The binding site on this DUF3173 domain-containing protein from Enterococcus poses a mixed chemical problem. Nonpolar and aromatic side chains lie among charged groups and exposed loop backbone, so a binder must cover greasy surface while still satisfying the polar atoms beside it. The binder here is a nanobody (VHH), numbered sequentially along its chain rather than by an antibody scheme. All structures and binding effects are model predictions, and experiments might show otherwise.

Target sequence: MLTISVDDLVKMGYPKQTAQNIYKQVRYNLVADGYNIYKNKQIRQVPTKAVEKVLGYSLSGDTEGEKNAQN

Starting nanobody sequence: QVQLVESGGGSVQPGESLRLSCQASGRADRLSYMAWYRQAPGKQRELVARIIADRFIAYGDSAWGRFTISRDNTRNTVYLQMTSLNVEDTAVYYCNGRTHPRPDFPGAENYWGRGTQVTVSS

Modelled complex:
Amino acid sequence: MLTISVDDLVKMGYPKQTAQNIYKQVRYNLVADGYNIYKNKQIRQVPTKAVEKVLGYSLSGDTEGEKNAQN
Amino acid sequence: QVQLVESGGGSVQPGESLRLSCQASGRADRLSYMAWYRQAPGKQRELVARIIADRFIAYGDSAWGRFTISRDNTRNTVYLQMTSLNVEDTAVYYCNGRTHPRPDFPGAENYWGRGTQVTVSS
């Protein structure tokens, strides 16, 4: 729940290559923010909050954009 | 290719509990986003609860602290356990299933059930 893998992104409905690209972007953002542990390519999970920032919506708790299904 | 059928609605008194079920058929394995919405007379349909990738759960403001969403993939069923019901929970409850959390994602599919009535009255 606190971390997400590429497989989690695929389970959410992203194509494999897209999931990999999202994951890479999150790792780069974390390193740019000073979290140098994410230079280690053997790390296979990243914080959910960092993923939400790339995705542009919340996975946990905050449903502001989902409150009304006006499709 | 997906059908969603809700059941478990009915009439209850304030303070009681009710469990709704949503049975999915067809290619239900592709539904990464499952949700319950509700619509009371004269109101807009609102999110009650949703689950993404069997992991990421969120609740609408009206459900906060009282309702629990869960998913059983062996039965292709999503549940809504409702407790401490009050009269404002009276509504038609709809099951929603999507192949992606963002309905505008290219190729995303969005399915709705017919709804089940929940009535809470003294």

Substitutions are always in the binder. Each variant is built on and compared with the parent, the best design up to that point.

Consider F56L in CDR2, where the phenylalanine rests against target I4 and L59. It is predicted to hurt binding severely. The variant cannot be placed reliably on the target, which suggests that leucine, although hydrophobic, does not replace the ring's broad surface.

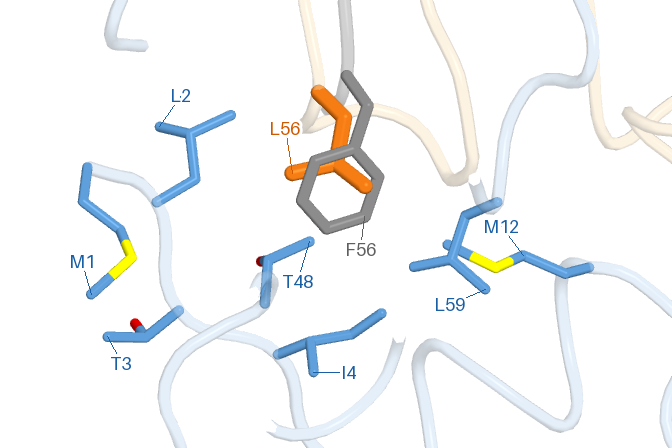
F56L near target I4, M12 and L59, with the old side chain in gray, the new one in orange and target residues in blue. Each close-up shows one of several predicted models, with close polar atoms joined by dashes; a bond that most other predictions lack is treated as absent in the text.

Y33S shortens a CDR1 tyrosine that hydrogen-bonds to target E66. The predicted outcome for engagement of the target is a large loss. No dependable binding mode emerges; serine keeps a hydroxyl but probably cannot carry it as far as the carboxylate.

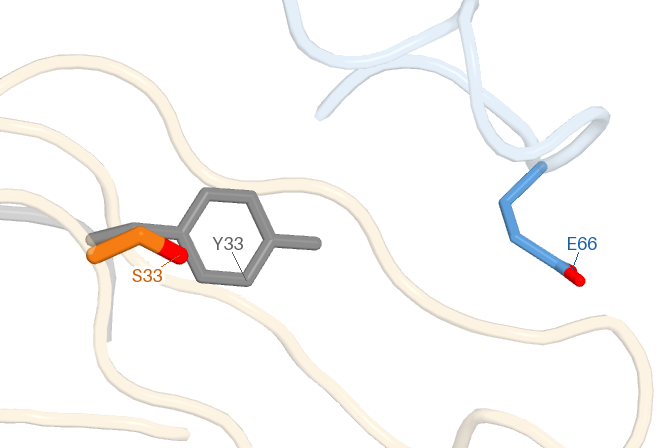
Y33S beside target E66.

H100Y and R102M alter CDR3, where H100 lies against target G13 and Y14, and R102 contacts target Y57 and hydrogen-bonds to the backbone of target L55. Once they are introduced, the nanobody is predicted to become a weaker binder. Its placement is uncertain. Methionine cannot supply arginine's hydrogen bond, but either substitution could be responsible.

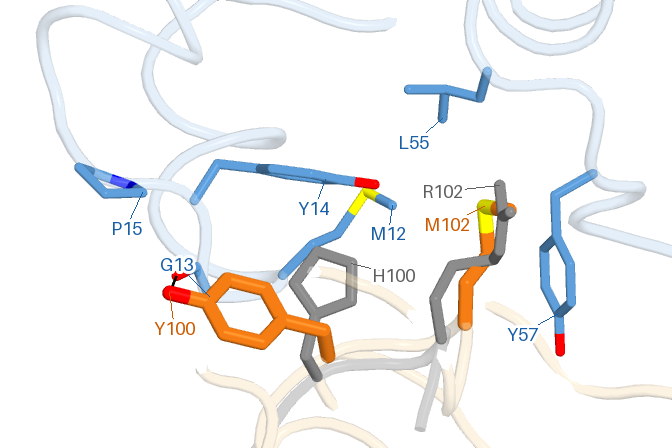
H100Y and R102M with target G13, Y14, L55 and Y57.

Take R55K in CDR2 with P101Y in CDR3. R55 forms a salt bridge with target D8 and a hydrogen bond to the target's T3 backbone, while P101 touches target M12 and Y57. The pair is predicted to help binding, and both are carried forward. In a shifted pose, K55 retains arginine's interactions and also touches target L2. Y101 keeps proline's contacts, adds packing and a hydrogen bond with target Y14, and bonds backbone to backbone with target M12. The richer contacts at 101 are a plausible cause, though this variant cannot apportion credit.

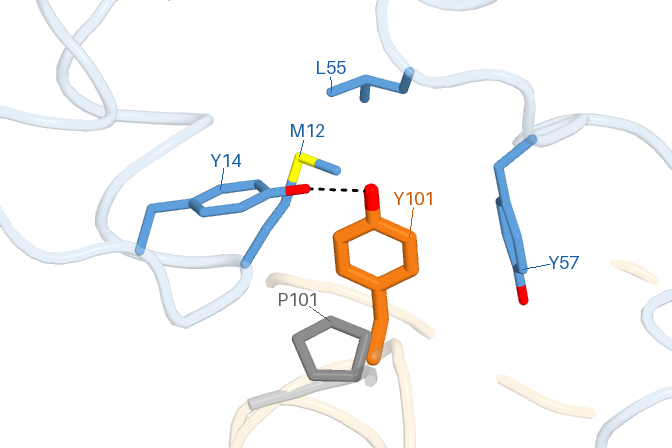
P101Y among target M12, Y14, L55 and Y57.

R98W and F105K change CDR3 residues that respectively graze target E66 and cover target Y14 and P15. The computed outcome for engagement is a large loss. W98 only brushes target A69, K105 finds no lasting partner, and binder H100 parts from target Y14. Lysine is probably a poor match for this nonpolar patch, although W98 may share the blame.

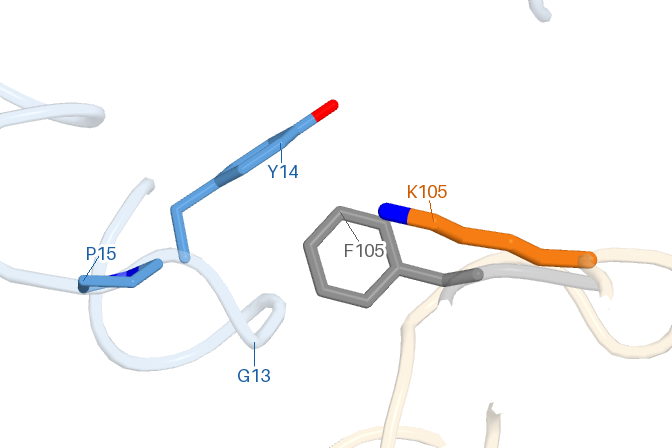
F105K near target G13, Y14 and P15.

Y33G removes the CDR1 side chain that, in this parent, leans against target E66. With it, the nanobody is expected to become a much weaker binder. No reliable complex is obtained. As with serine, the likely cause is the loss of tyrosine's bulk and reach.

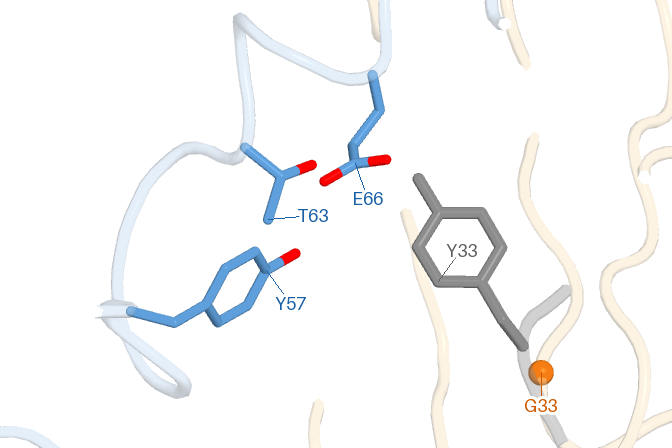
Y33G, overlaid on the parent's pose, with target Y57, T63 and E66.

Consider S32Q in CDR1, where the serine touches target M12 and hydrogen-bonds to the backbone of target K11. It is predicted to hurt binding severely. Glutamine contacts both residues but lacks that hydrogen bond, and the backbone bond between binder Y101 and target M12 also disappears. A larger side chain may prevent close approach here.

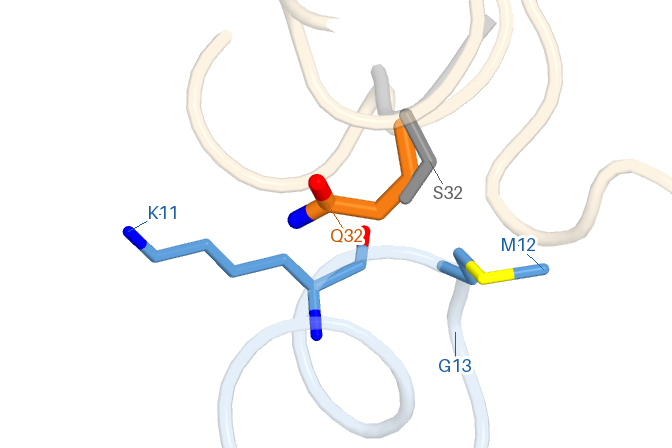
S32Q beside target K11, M12 and G13.

I52Y and H100V replace a CDR2 isoleucine contacting target M12 and Y57 and the CDR3 histidine lying along target G13 and Y14. The predicted outcome for engagement is a large loss. The binding mode is unresolved. Tyrosine might crowd the interface, or valine might cover too little of it, and the effects cannot be separated.

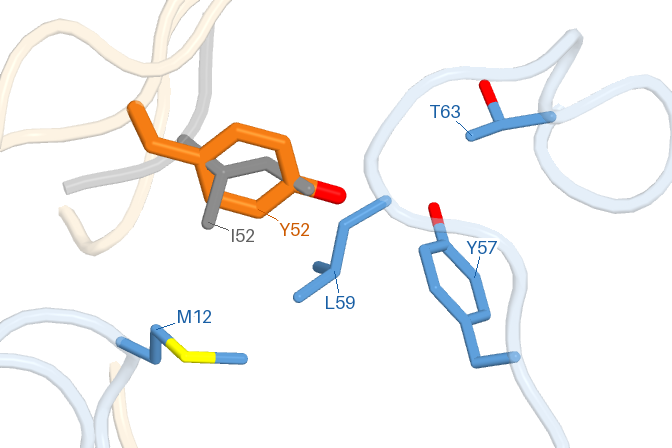
I52Y, overlaid on the parent's pose, with target M12, Y57 and L59.

F56V and A58M both lie in CDR2, where F56 now contacts target L2, I4 and L59, and A58 skims target S60, G61 and D62. Once they are introduced, the nanobody is predicted to bind far more weakly. It has no trustworthy placement. The result echoes F56L and fits a need for the ring, although methionine could also obstruct the target loop.

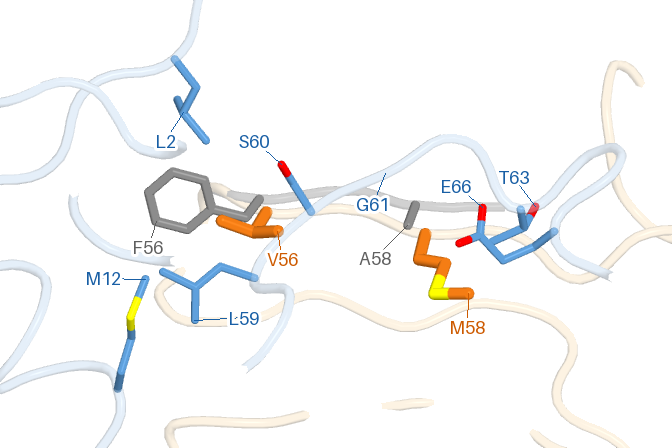
F56V and A58M near target L2, M12, L59, S60 and G61.

Take R98Y, at the CDR3 arginine that makes glancing contact with target E66. It is predicted to hurt binding. Tyrosine only grazes target A69. Binder I52 trades target M12 and Y57 for L59, and binder F105 leaves target Y14, while other contacts form. Losing positive charge near the target's E66 could matter, as with R98W, but the contacts offer no clear explanation.

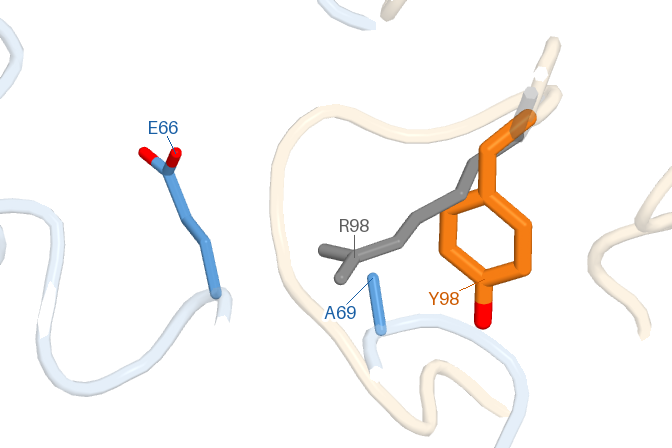
R98Y with target E66 and A69.

Y101R and F105L replace two CDR3 aromatics: Y101 touches target M12, Y14 and Y57 and hydrogen-bonds to the first two, and F105 covers target Y14 and P15. The modelled outcome for engagement is a large loss. The complex is poorly defined. Charge on a largely nonpolar surface and reduced coverage at 105 are both possible causes.

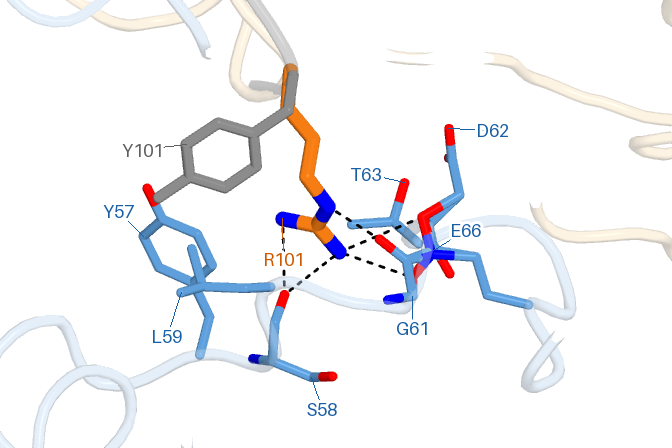
Y101R with target Y57, L59, T63 and E66.

T99L enlarges a CDR3 residue that just reaches target G13, and Y101R again replaces the tyrosine contacting target M12, Y14 and Y57. With both, the nanobody is expected to become a much weaker binder. Its position cannot be established. Arginine is common to this variant and the preceding one, which casts suspicion on it without isolating it.

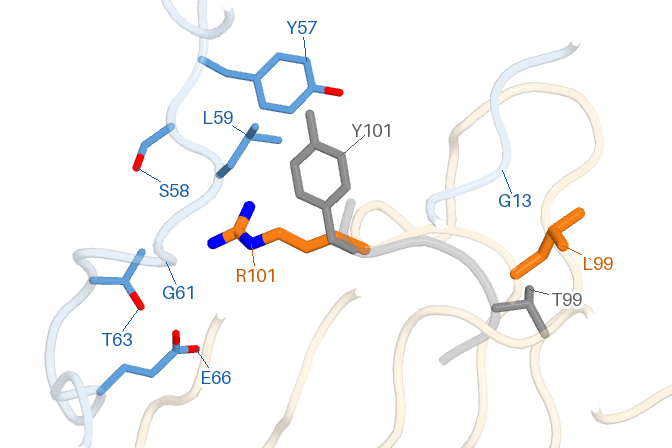
T99L and Y101R with target G13, Y57, L59 and E66.

Consider S32T with Y101P. The serine bonds to the target's K11 backbone, and the tyrosine to target Y14 and the M12 backbone. Together the substitutions are predicted to hurt binding severely. T32 still touches target M12, and P101 contacts target M12 and Y57, bonding to the latter through its own backbone. The original hydrogen bonds at both positions are gone, which probably contributes.

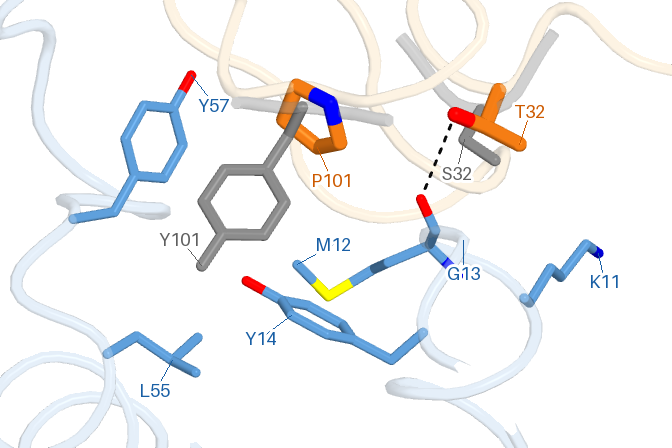
S32T and Y101P among target K11, M12, Y14 and Y57.

Y101P alone replaces the same tyrosine, with its contacts to target M12, Y14 and Y57. The predicted outcome for engagement is a loss. Proline again touches target M12 and Y57 but misses Y14 and, having no amide hydrogen, lacks the backbone bond to M12. These losses likely explain the decline. The steeper fall in the preceding variant suggests that threonine's added methyl at 32 carries its own cost.

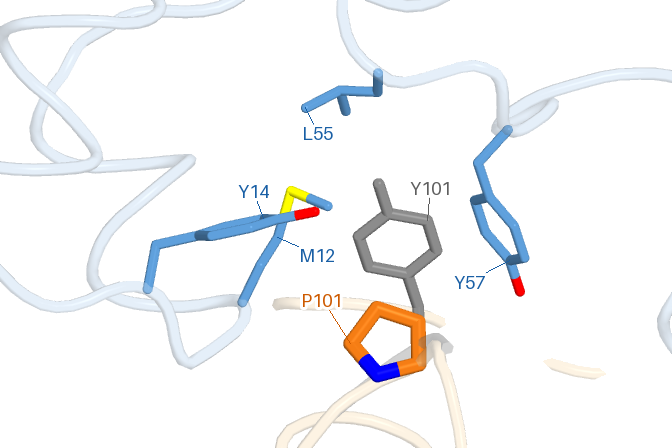
Y101P among target M12, Y14, L55 and Y57.

Y101L puts an aliphatic side chain in place of the ring that touches target M12, Y14 and Y57. Once it is introduced, the nanobody is predicted to become a tighter binder, and L101 is carried forward. Leucine preserves that packing and the backbone bond to target M12, gives up the hydrogen bond to target Y14, and bonds through its backbone to target Y57. Binder framework residues Y37, Q44 and R45 gain contacts with target A69, N68 and N71, respectively. Nonpolar fit and an ordinary backbone thus appear to matter more here than aromaticity.

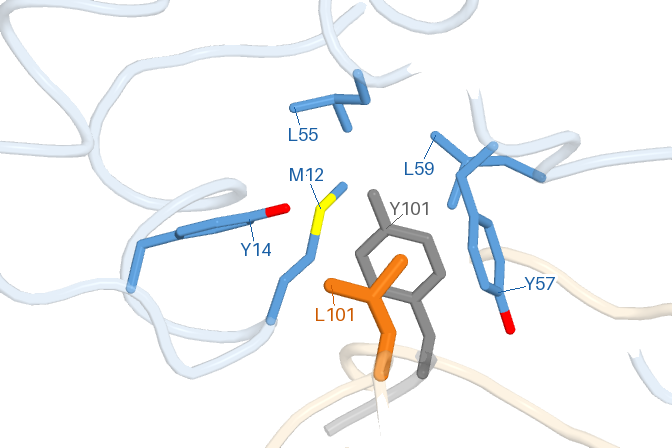
Y101L among target M12, Y14, Y57 and L59.

Take K55G with L101E. The CDR2 lysine pairs with target D8 and the T3 backbone, while the CDR3 leucine sits against target M12, Y14 and Y57. The combination is predicted to hurt binding severely. No credible pose remains. Removing a salt bridge and putting a carboxylate on nonpolar surface could each account for this.

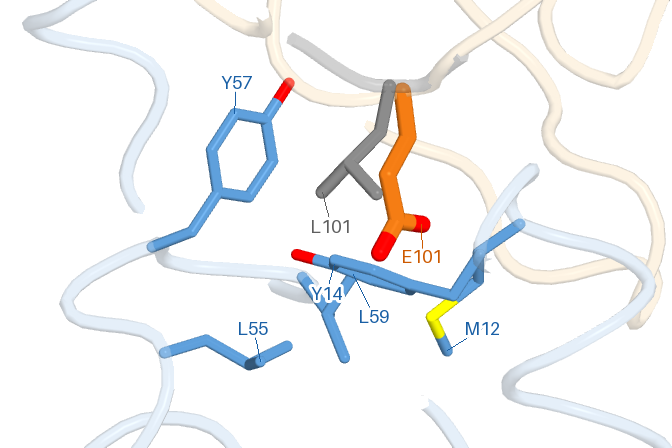
L101E, overlaid on the parent's pose, with target M12, Y14 and Y57.

L101P and R102L change adjacent CDR3 residues: L101 contacts target M12, Y14 and Y57, and R102 lies against target Y57 while bonding to the backbone of target L55 and G56. The computed outcome for engagement is a large loss. P101 still touches target M12 and Y57, and L102 touches Y57, but neither forms a hydrogen bond. Nonpolar contact alone seems insufficient, though each substitution's share is unknown.

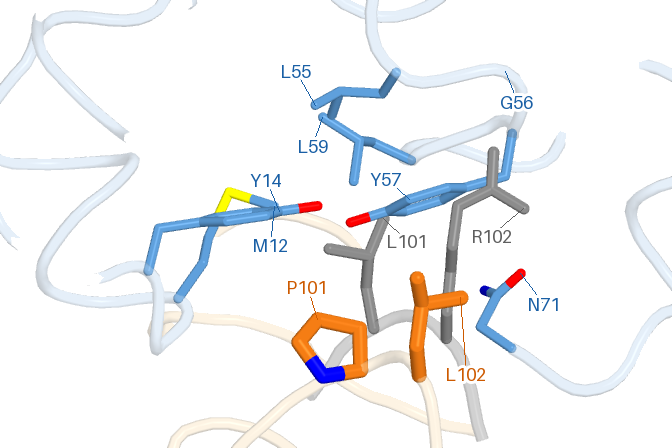
L101P and R102L with target M12, Y14, L55, G56 and Y57.

The best design overall carries R55K and P101L relative to the start. It is predicted to bind far better than the starting nanobody, and its interface is modelled with confidence.

Final nanobody sequence: QVQLVESGGGSVQPGESLRLSCQASGRADRLSYMAWYRQAPGKQRELVARIIADKFIAYGDSAWGRFTISRDNTRNTVYLQMTSLNVEDTAVYYCNGRTHLRPDFPGAENYWGRGTQVTVSS

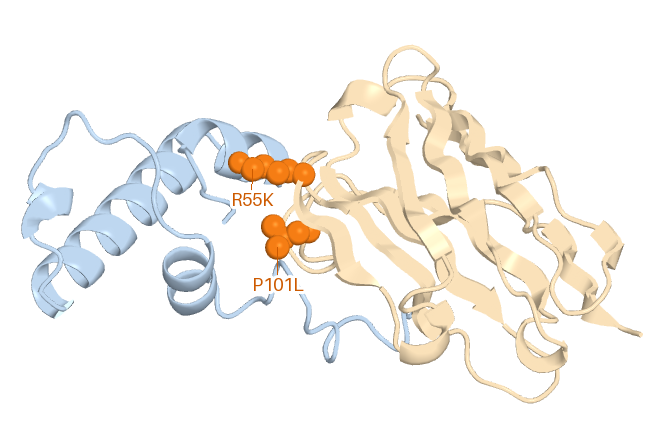
The whole final complex, with the target in pale blue, the binder in pale orange and side chains that differ from the start as orange spheres.

The predictions favor a binder that combines nonpolar coverage with hydrogen bonds to the target's backbone. At binder position 101, leucine suits target M12, Y14 and Y57 best, followed by tyrosine and then proline. Binder F56 supplies a ring against target L2, I4, M12 and L59, Y33 reaches target E66, and the small S32 bonds to the backbone of target K11 and G13. Position 55 offers a positive charge to target D8, and R98 is preferred over tyrosine. Binder I52, H100, R102 and F105 appear worth keeping, though each was changed only in combination. The salt bridges from binder R50 to target E66 and from binder D61 to target K67 also belong to the interface but remain untested. The predictions disfavor shrinking 33 or 56, enlarging 32 and, on evidence from paired substitutions only, placing charge at 101 or 105 or removing it from 55 or 102.